The binder covered a surface of a KaiC-like domain-containing protein from Methanofollis where the two ends of the target chain came together. A short helix near the N-terminus presented a leucine, and the neighbouring loops and C-terminal strands supplied a largely polar surround, rich in glutamate.

Target sequence: MEREDRRSTGLVGLDLALEGGIPKGAVILVVGNPLNGLDLFARQFWQIEEEKSDGGTYLILDGDPLEGMIDVREKKLGQFGDLMQGERVVVDSLSTLILDHGLDAALDLIRQAQDYARREGANVLCTLYEGLHSPIEEIRLFRAADGYFELRQQIDGSEVQRKMGIFKMKGLDLPNQLVPYNITAEGLELSTTKRVV

Starting design, an 87-residue minibinder: PPGLSPAEREYLAAKRRNLDLVVAVLQYIGKLAREAAERGRPVSPADRQIMLDLLRNLIKQLKRNFPRDPEMQRIIRALEAIRAAIQ

The two are predicted to dock like this:
């Protein structure tokens, strides 16, 4: 059986953990916060340097838009699907959408993103803030998404330890994985925990 | 090891992490090649793209992190040769 088409995340360690990259057509939810690199991960995904020839859309609710982002703070949720273009789409953040409009609105956006991604062979990444939503809300989001990753931070003595949890990726038979990562000036760098025997 | 500055320890730790990635990438590329050979077919276009993407991103990261490290420069050249052979 040949592998489905993959899209590189731009991160070697993550691509290895995903057996080549994200399956094209998938919608990924990523949970984190500003201190563990959530926004850096989203921006790295959106603008991988060599594919910058207009492969993506960044829909921003959480602050003023940087160059190339689309400010959606005053747009209707039904318009979000029509704004998605290119192979790499970001929604920043799904958490703000949940707080402003409720969980059902966010689930509807996930469905819109899934319809777009499958039609265009694209990938959509939606960001979520850790600890902001109830366990029941998190379960429903987890079930709706094609992929579900968590950025986790733990302070160990005087050092900060960061791990990315890869807890779901539809279409791949992956065990749950915790992959160490570091935050650098250029973004996230993941290590590897895979050993091929 | 004892006797190293914090900066030297961090450099060596970063180098170790990146060398682990080199090994993991090469092992995975080898796995894909073996799977193709076991099926009696050339490596599929999708798997070939995975190999090329891994090598591109790894080489870029090594060049960025270790621009003046002779051991890493040798490894980069070896990875570039493998990438060229796959293309």
């Amino acid at each position: 059986m040949e592998r489905e088409d993959r899209r590189s995340t731009g991160l070697v360690g993550l691509d290895l953990a995903l057996e080549g990259g994200i399956p094209k057509g998938a919608v990924i939810l990523v949970v984190g916060n500003p201190l563990n690199g959530l926004d850096l991960f989203a921006r790295q995904f959106w603008q991988i340097e060599e594919e910058k020839s207009d492969g993506g859309t960044y829909l921003i609710l959480d602050g003023d838009p940087l160059e190339g982002m689309i400010d959606v703070r005053e747009k209707k949720l039904g318009q979000f699907g029509d704004l998605m273009q290119g192979e790499r789409v970001v929604v920043d953040s799904l958490s703000t959408l949940i707080l402003d409009h409720g969980l059902d609105a966010a689930l509807d956006l996930i469905r819109q993103a899934q319809d777009y991604a499958r039609r265009e062979g694209a990938n959509v990444l939606c960001t979520l803030y850790e600890g902001l939503h109830s366990p029941i809300e998190e379960i429903r989001l987890f079930r709706a998404a094609d992929g579900y990753f968590e950025l986790r931070q733990q302070i160990d003595g005087s050092e900060v330890q960061r791990k990315m949890g890869i807890f779901k990726m539809k279409g791949l038979d992956l065990p749950n994985q915790l992959v160490p990562y570091n935050i650098t000036a250029e973004g996230l760098e993941l290590s590897t925990t895979k050993r091929v025997v | 090891p004892p006797g190293l500055s914090p900066a030297e320890r961090e450099y060596l730790a970063a180098k170790r992490r990146n060398l682990d990635l080199v090994v993991a990438v090469l092992q995975y590329i080898g796995k894909l090649a073996r799977e193709a050979a076991e099926r009696g077919r050339p490596v599929s276009p999708a798997d070939r793209q995975i190999m090329l993407d891994l090598l591109r991103n790894l080489i870029k990261q090594l060049k960025r992190n270790f621009p003046r490290d002779p051991e890493m420069q040798r490894i980069i050249r070896a990875l570039e040769a493998i990438r060229a052979a796959i293309q």

The structures and binding outcomes described here were all computed, with no experimental measurements behind them. In the starting model, the binder's first helix lay against target L16, E19, T192 and V196, while its second ran past target R6, S8, G10 and L16 towards E186 and E189. Each candidate was made from, and compared with, the best design found up to that point, called the working design.

## Candidate 1: R17P

R17, in the binder's first helix, only grazed target N182 and S191. Given R17P, the binder was predicted to bind worse, and the mutation was dropped. The complex could not be modelled reliably. Since proline lacks a backbone amide hydrogen, disruption of the helix was a likelier cause than the loss of such faint contacts.

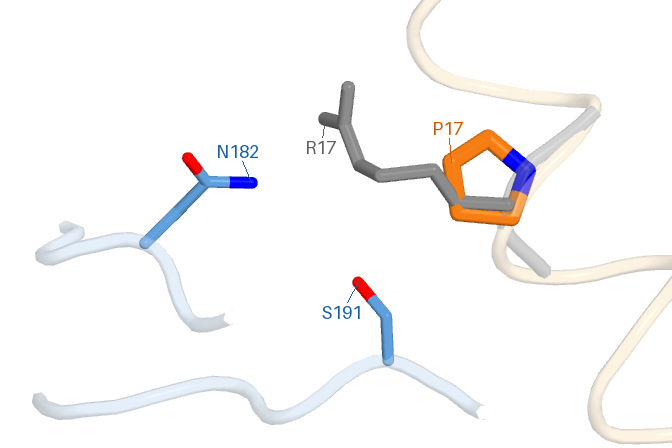
R17P is shown with the old side chain in gray, the new one in orange, and target N182 and S191 in blue. Only one of the repeated predictions is pictured each time, with dashes for its possible hydrogen bonds; the description keeps to bonds found in a majority of the models.

## Candidate 2: I50Y

Binder I50, in the second helix, rested on target R6 and G20. I50Y yielded a binder expected to grip far less firmly than the working design, and was discarded. No trustworthy binding geometry emerged. Packing against a glycine brings a side chain close to the backbone, which may have left no room for tyrosine.

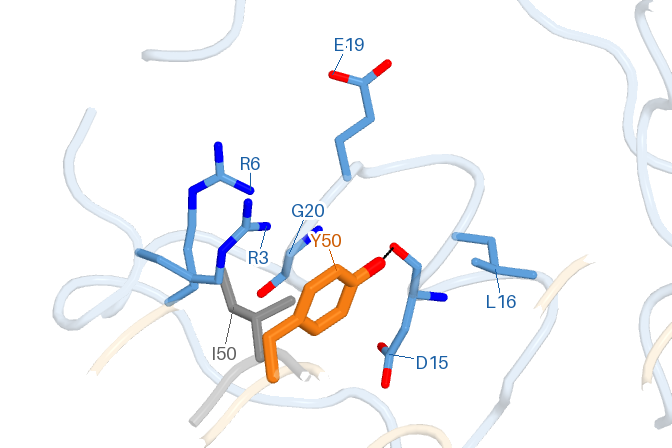
I50Y is shown with target R3, R6, D15, L16, E19 and G20.

## Candidate 3: V25L

V25 in the first helix made a hydrophobic contact with target L16. V25L rendered the binder less potent in predicted binding, so valine stayed. The binder's placement was uncertain, but leucine may have been too long for the space beside target L16.

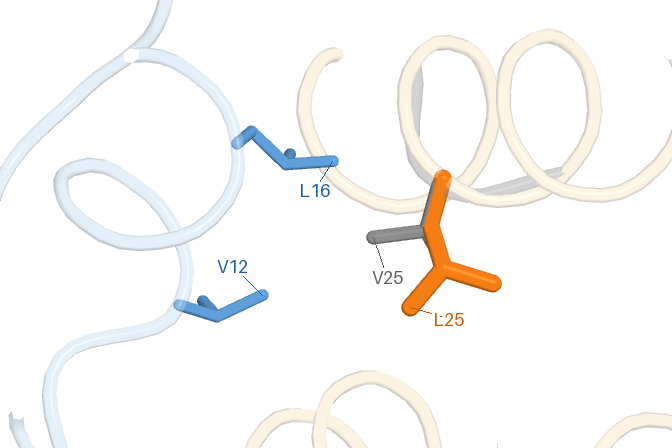
V25L is shown with target V12 and L16.

## Candidate 4: Q27H

Binder Q27, in the first helix, lay against V196 near the target's C-terminus. With Q27H, the predicted interface was worse than that of the working design, which was retained. No dependable arrangement of the chains was obtained, leaving the loss unexplained.

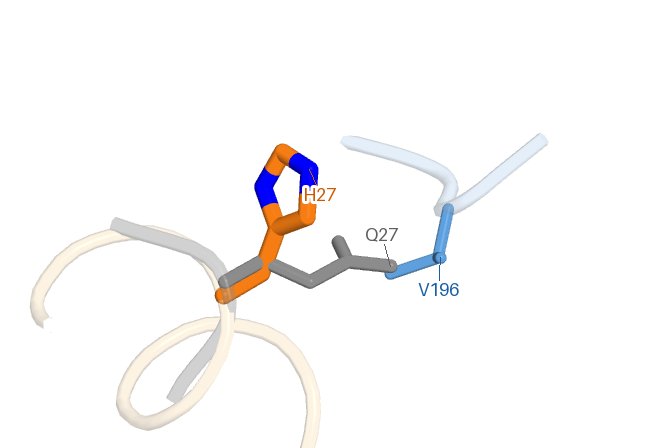
Q27H is shown beside target V196.

## Candidate 5: N57G

N57, midway along the second helix, hydrogen-bonded to target S8 and sat against G10. Given N57G, the binder was expected to bind worse, and asparagine was kept. Glycine scarcely reached target V12. Binder L54 gained contact with target D15, but V25 parted from target L16, D53 parted from target S8, and Y28 lost its hydrogen bond to the target backbone at E19. These scattered losses suggested that N57 helped to seat both helices.

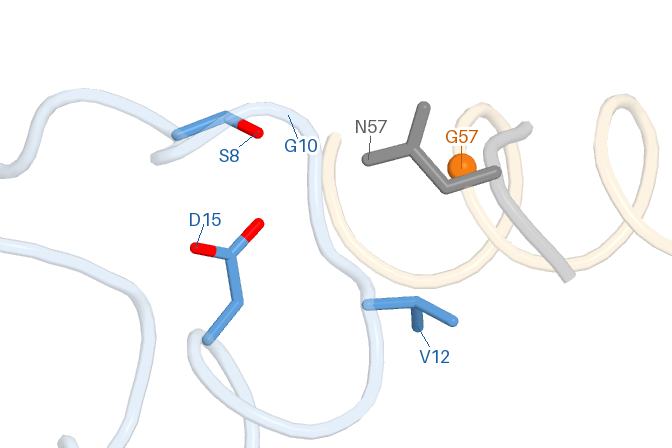
N57G is shown with target S8, G10, V12 and D15.

## Candidate 6: Y28F

Y28 in the first helix covered target L16 and E19 and hydrogen-bonded to the E19 backbone. Y28F yielded a binder predicted to grip more firmly, and this became the working design. Phenylalanine preserved the packing without the hydrogen bond, while binder R56 and K60 lost their salt bridges to target E50 and E49, respectively. The ring appeared to be what mattered; the hydroxyl's bond may not have repaid the cost of removing it from water.

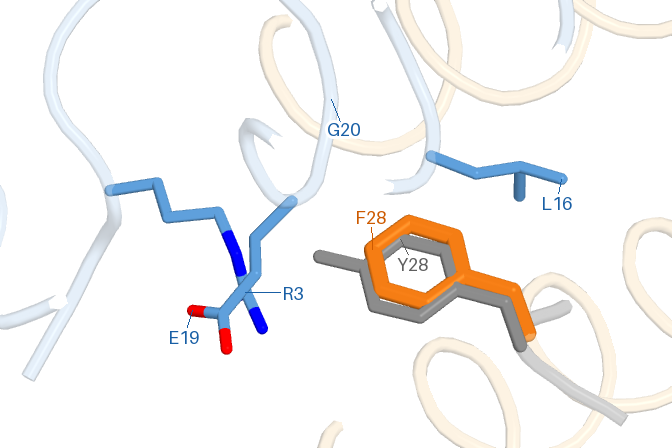
Y28F is shown with target R3, L16, E19 and G20.

## Candidate 7: V23A

Binder V23, in the first helix, brushed target V196. V23A left predicted binding about as potent as before and was not adopted. Alanine made no lasting contact with the target, suggesting that valine's light touch had contributed little.

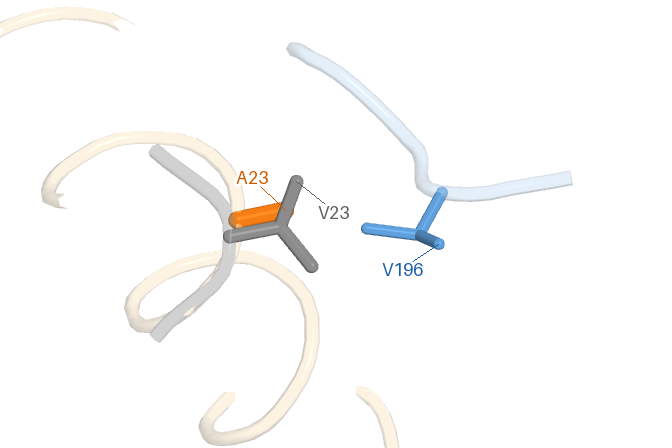
V23A is shown beside target V196.

## Candidate 8: Q27E

In the working design, binder Q27 now only skimmed target V196. The computed interface with Q27E was better, and the mutation was carried forward alongside Y28F. Glutamate had no persistent partner on the target, so direct contacts did not explain the gain. It might have steadied the first helix by pairing with binder K31 one turn away, a salt bridge unavailable to glutamine or histidine.

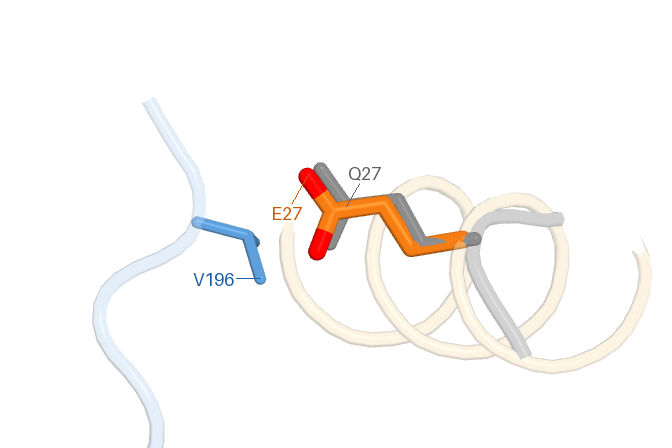
Q27E is shown beside target V196.

## Candidate 9: D53N

D53 in the second helix leaned on target S8. Given D53N, the binder was predicted to bind far better, and the mutation joined Y28F and Q27E in the working design. Asparagine met S8 just as aspartate had, so no new contact accounted for the gain. Plausibly, it preserved the shape while removing a charge that was costly to bury near acidic target residues such as E50.

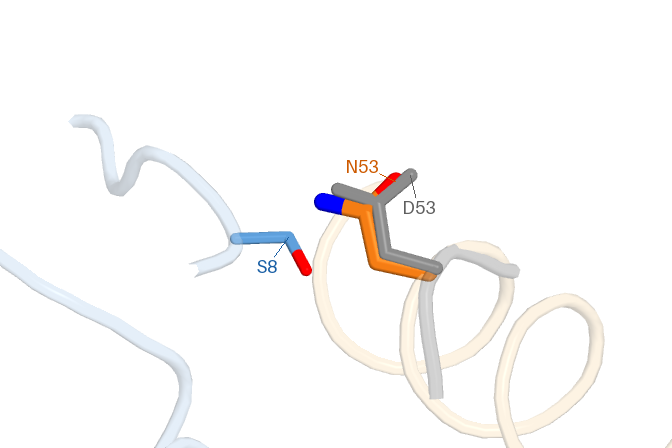
D53N is shown beside target S8.

## Candidate 10: N65S

N65, at the end of the second helix, hydrogen-bonded to target E189. N65S yielded a binder expected to grip about as firmly as the working design, which stayed unchanged. The shorter serine made only glancing contact with E189. The hydrogen bond was probably worth little at this edge, where water could replace it.

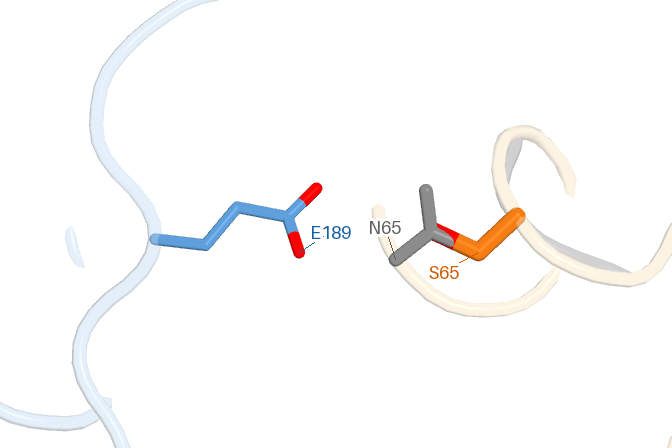
N65S is shown beside target E189.

## Candidate 11: A24M

Binder A24, in the first helix, nestled against target T192. A24M rendered the binder far less potent in predicted binding and was rejected. Methionine kept the T192 contact and also reached target L16. The extra contact brought no net benefit, perhaps because the long side chain crowded a place where the helix needed to approach closely.

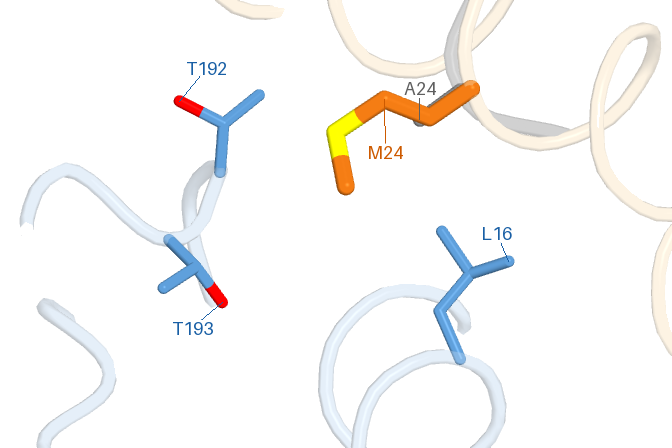
A24M is shown with target L16, T192 and T193.

## Candidate 12: N57G in a new background

N57G recurred in a binder now carrying Q27E, Y28F and D53N, where N57 still hydrogen-bonded to target S8 and touched G10. The predicted interface was again worse than that of the working design, and N57 remained. Glycine only grazed target V12. Although binder D47 gained packing against target R3, V25 lost hold of target L16 and N53 of target S8. The repeated pattern supported a positioning role for N57, though glycine's flexibility may also have loosened the helix.

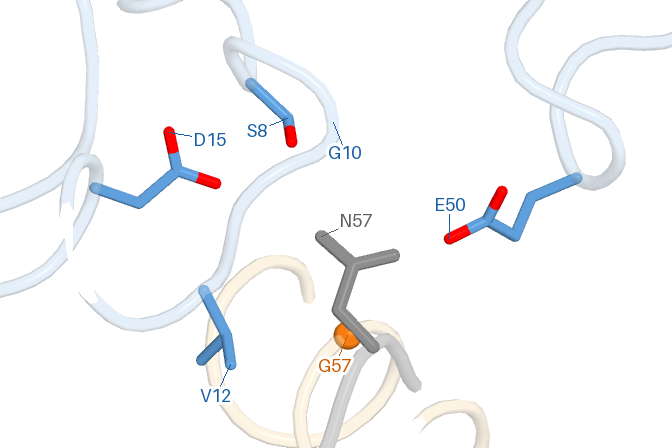
N57G is shown with target S8, G10, V12, D15 and E50.

## Candidate 13: F28I

The ring of binder F28 lay across target L16 and E19. Given F28I, the binder was expected to bind far worse, so phenylalanine was retained. Isoleucine hardly reached L16 and no longer met E19. Binder N57 gained packing with target V12 and a hydrogen bond to target D15, evidently without compensating. Hydrophobicity alone seemed insufficient without the broad, flat ring shared by phenylalanine and tyrosine.

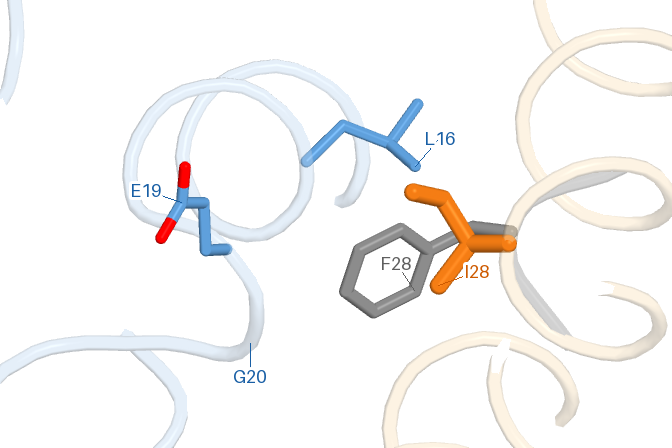
F28I is shown with target L16, E19 and G20.

## Candidate 14: N53T

Binder N53 rested against target S8. N53T yielded a binder with a far weaker predicted grip and was set aside. Threonine made only marginal contact with S8, and binder N57 came away from target G10, although R56 regained its salt bridge to target E50. Neutrality was apparently not enough here: the position also seemed to need asparagine's reach and shape, which the short, β-branched threonine lacked.

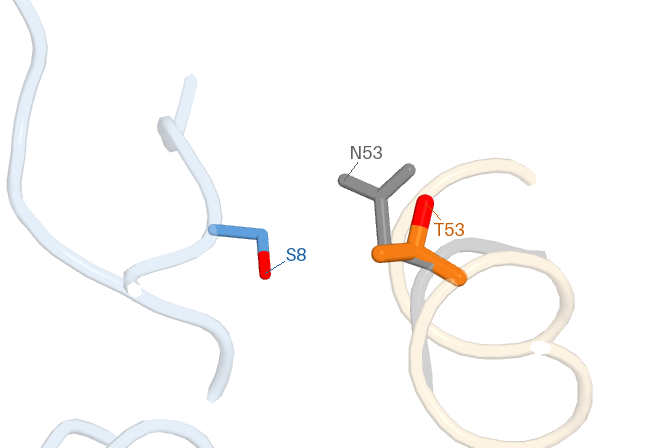
N53T is shown beside target S8.

## Candidate 15: D20S

D20 in the first helix lightly touched target T192 and V196. D20S rendered the binder less potent in modelled binding and was not kept. Serine retained only the faint T192 contact, while binder R56 formed a salt bridge to target E50. These changes offered no clear explanation for the loss.

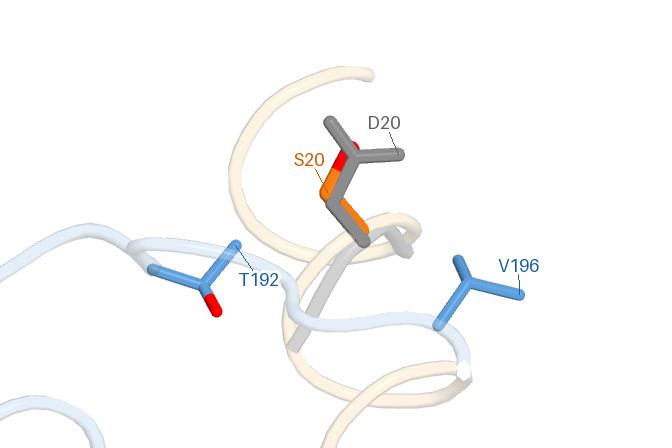
D20S is shown with target T192 and V196.

## Candidate 16: L54Y

L54 in the second helix sat against target D15 and L16. With L54Y, the computed interface was far worse than that of the working design, and leucine stayed. Tyrosine contacted target D15, L16 and G20 and hydrogen-bonded to the backbone of D15 and G20. Binder A24 also reached target L16, and N57 gained packing with target V12 and a hydrogen bond to D15. However, binder F28 lost its contact with target L16, suggesting that the bulky tyrosine displaced packing more valuable than everything it added.

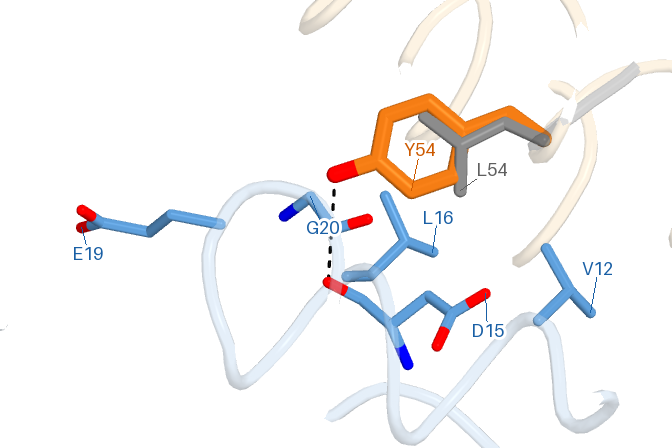
L54Y is shown with target V12, D15, L16, E19 and G20.

## Candidate 17: R39M

R39, at the end of the first helix, brushed target M1. Given R39M, the binder was predicted to bind much as before, and the working design stood. Methionine touched M1 just as lightly, so this peripheral position probably contributed little with either side chain.

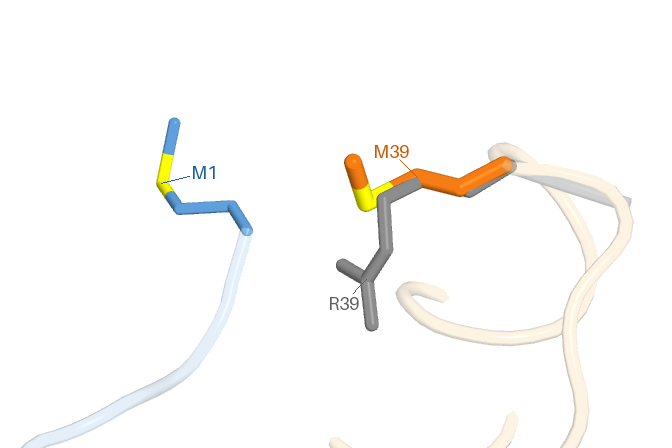
R39M is shown beside target M1.

## Candidate 18: Q61D

Binder Q61, in the second helix, lay against target E189. Q61D yielded a binder expected to grip about as firmly as the working design and was not adopted. Aspartate left E189 and only skimmed target V12. The original contact seemed dispensable, and the shorter side chain may have kept its charge clear of the target glutamate.

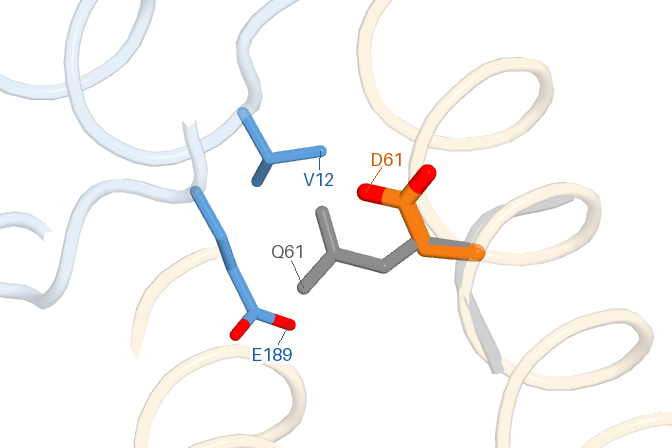
Q61D is shown with target V12 and E189.

## The resulting design and the target's preferences

The best design overall carried Q27E, Y28F and D53N. Its interface was modelled with confidence, and it was predicted to bind far better than the starting design.

Final sequence: PPGLSPAEREYLAAKRRNLDLVVAVLEFIGKLAREAAERGRPVSPADRQIMLNLLRNLIKQLKRNFPRDPEMQRIIRALEAIRAAIQ

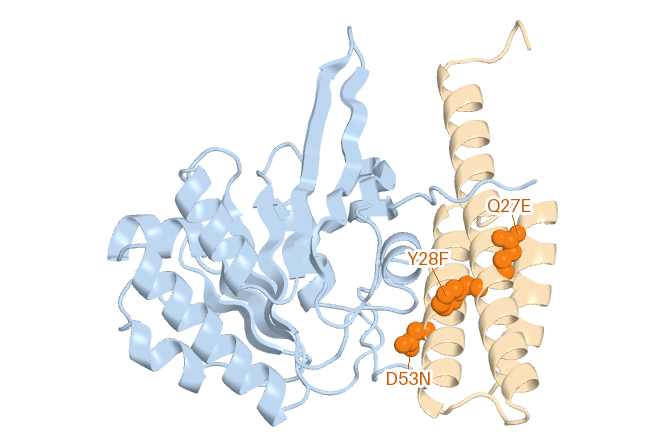
The whole final complex is shown with the target in pale blue, the binder in pale orange, and the side chains that differ from the start as orange spheres.

The predictions favored a closely fitted hydrophobic cluster around target L16, made of binder V25, L54 and an aromatic ring at position 28, preferably phenylalanine. Beside it, they favored a small alanine at binder position 24 against target T192, and isoleucine at position 50 against target R6 and G20. Near target S8 they favored neutral amides, with binder N53 supplying packing and N57 a hydrogen bond. Acidic residues were preferred at binder positions 20 and 27 despite little direct contact. Binder E35 and D47 formed salt bridges with target R3, but their importance went untested, while positions 23, 39, 61 and 65 tolerated the substitutions tried.

The changes to avoid, according to the predictions, were extra bulk at binder positions 24, 25, 50 and 54, loss of the ring at 28, aspartate or threonine at 53, histidine at 27, and helix-weakening proline at 17 or glycine at 57. On this surface they favored side chains of fitting size, shape and charge over those that simply touched more of the target.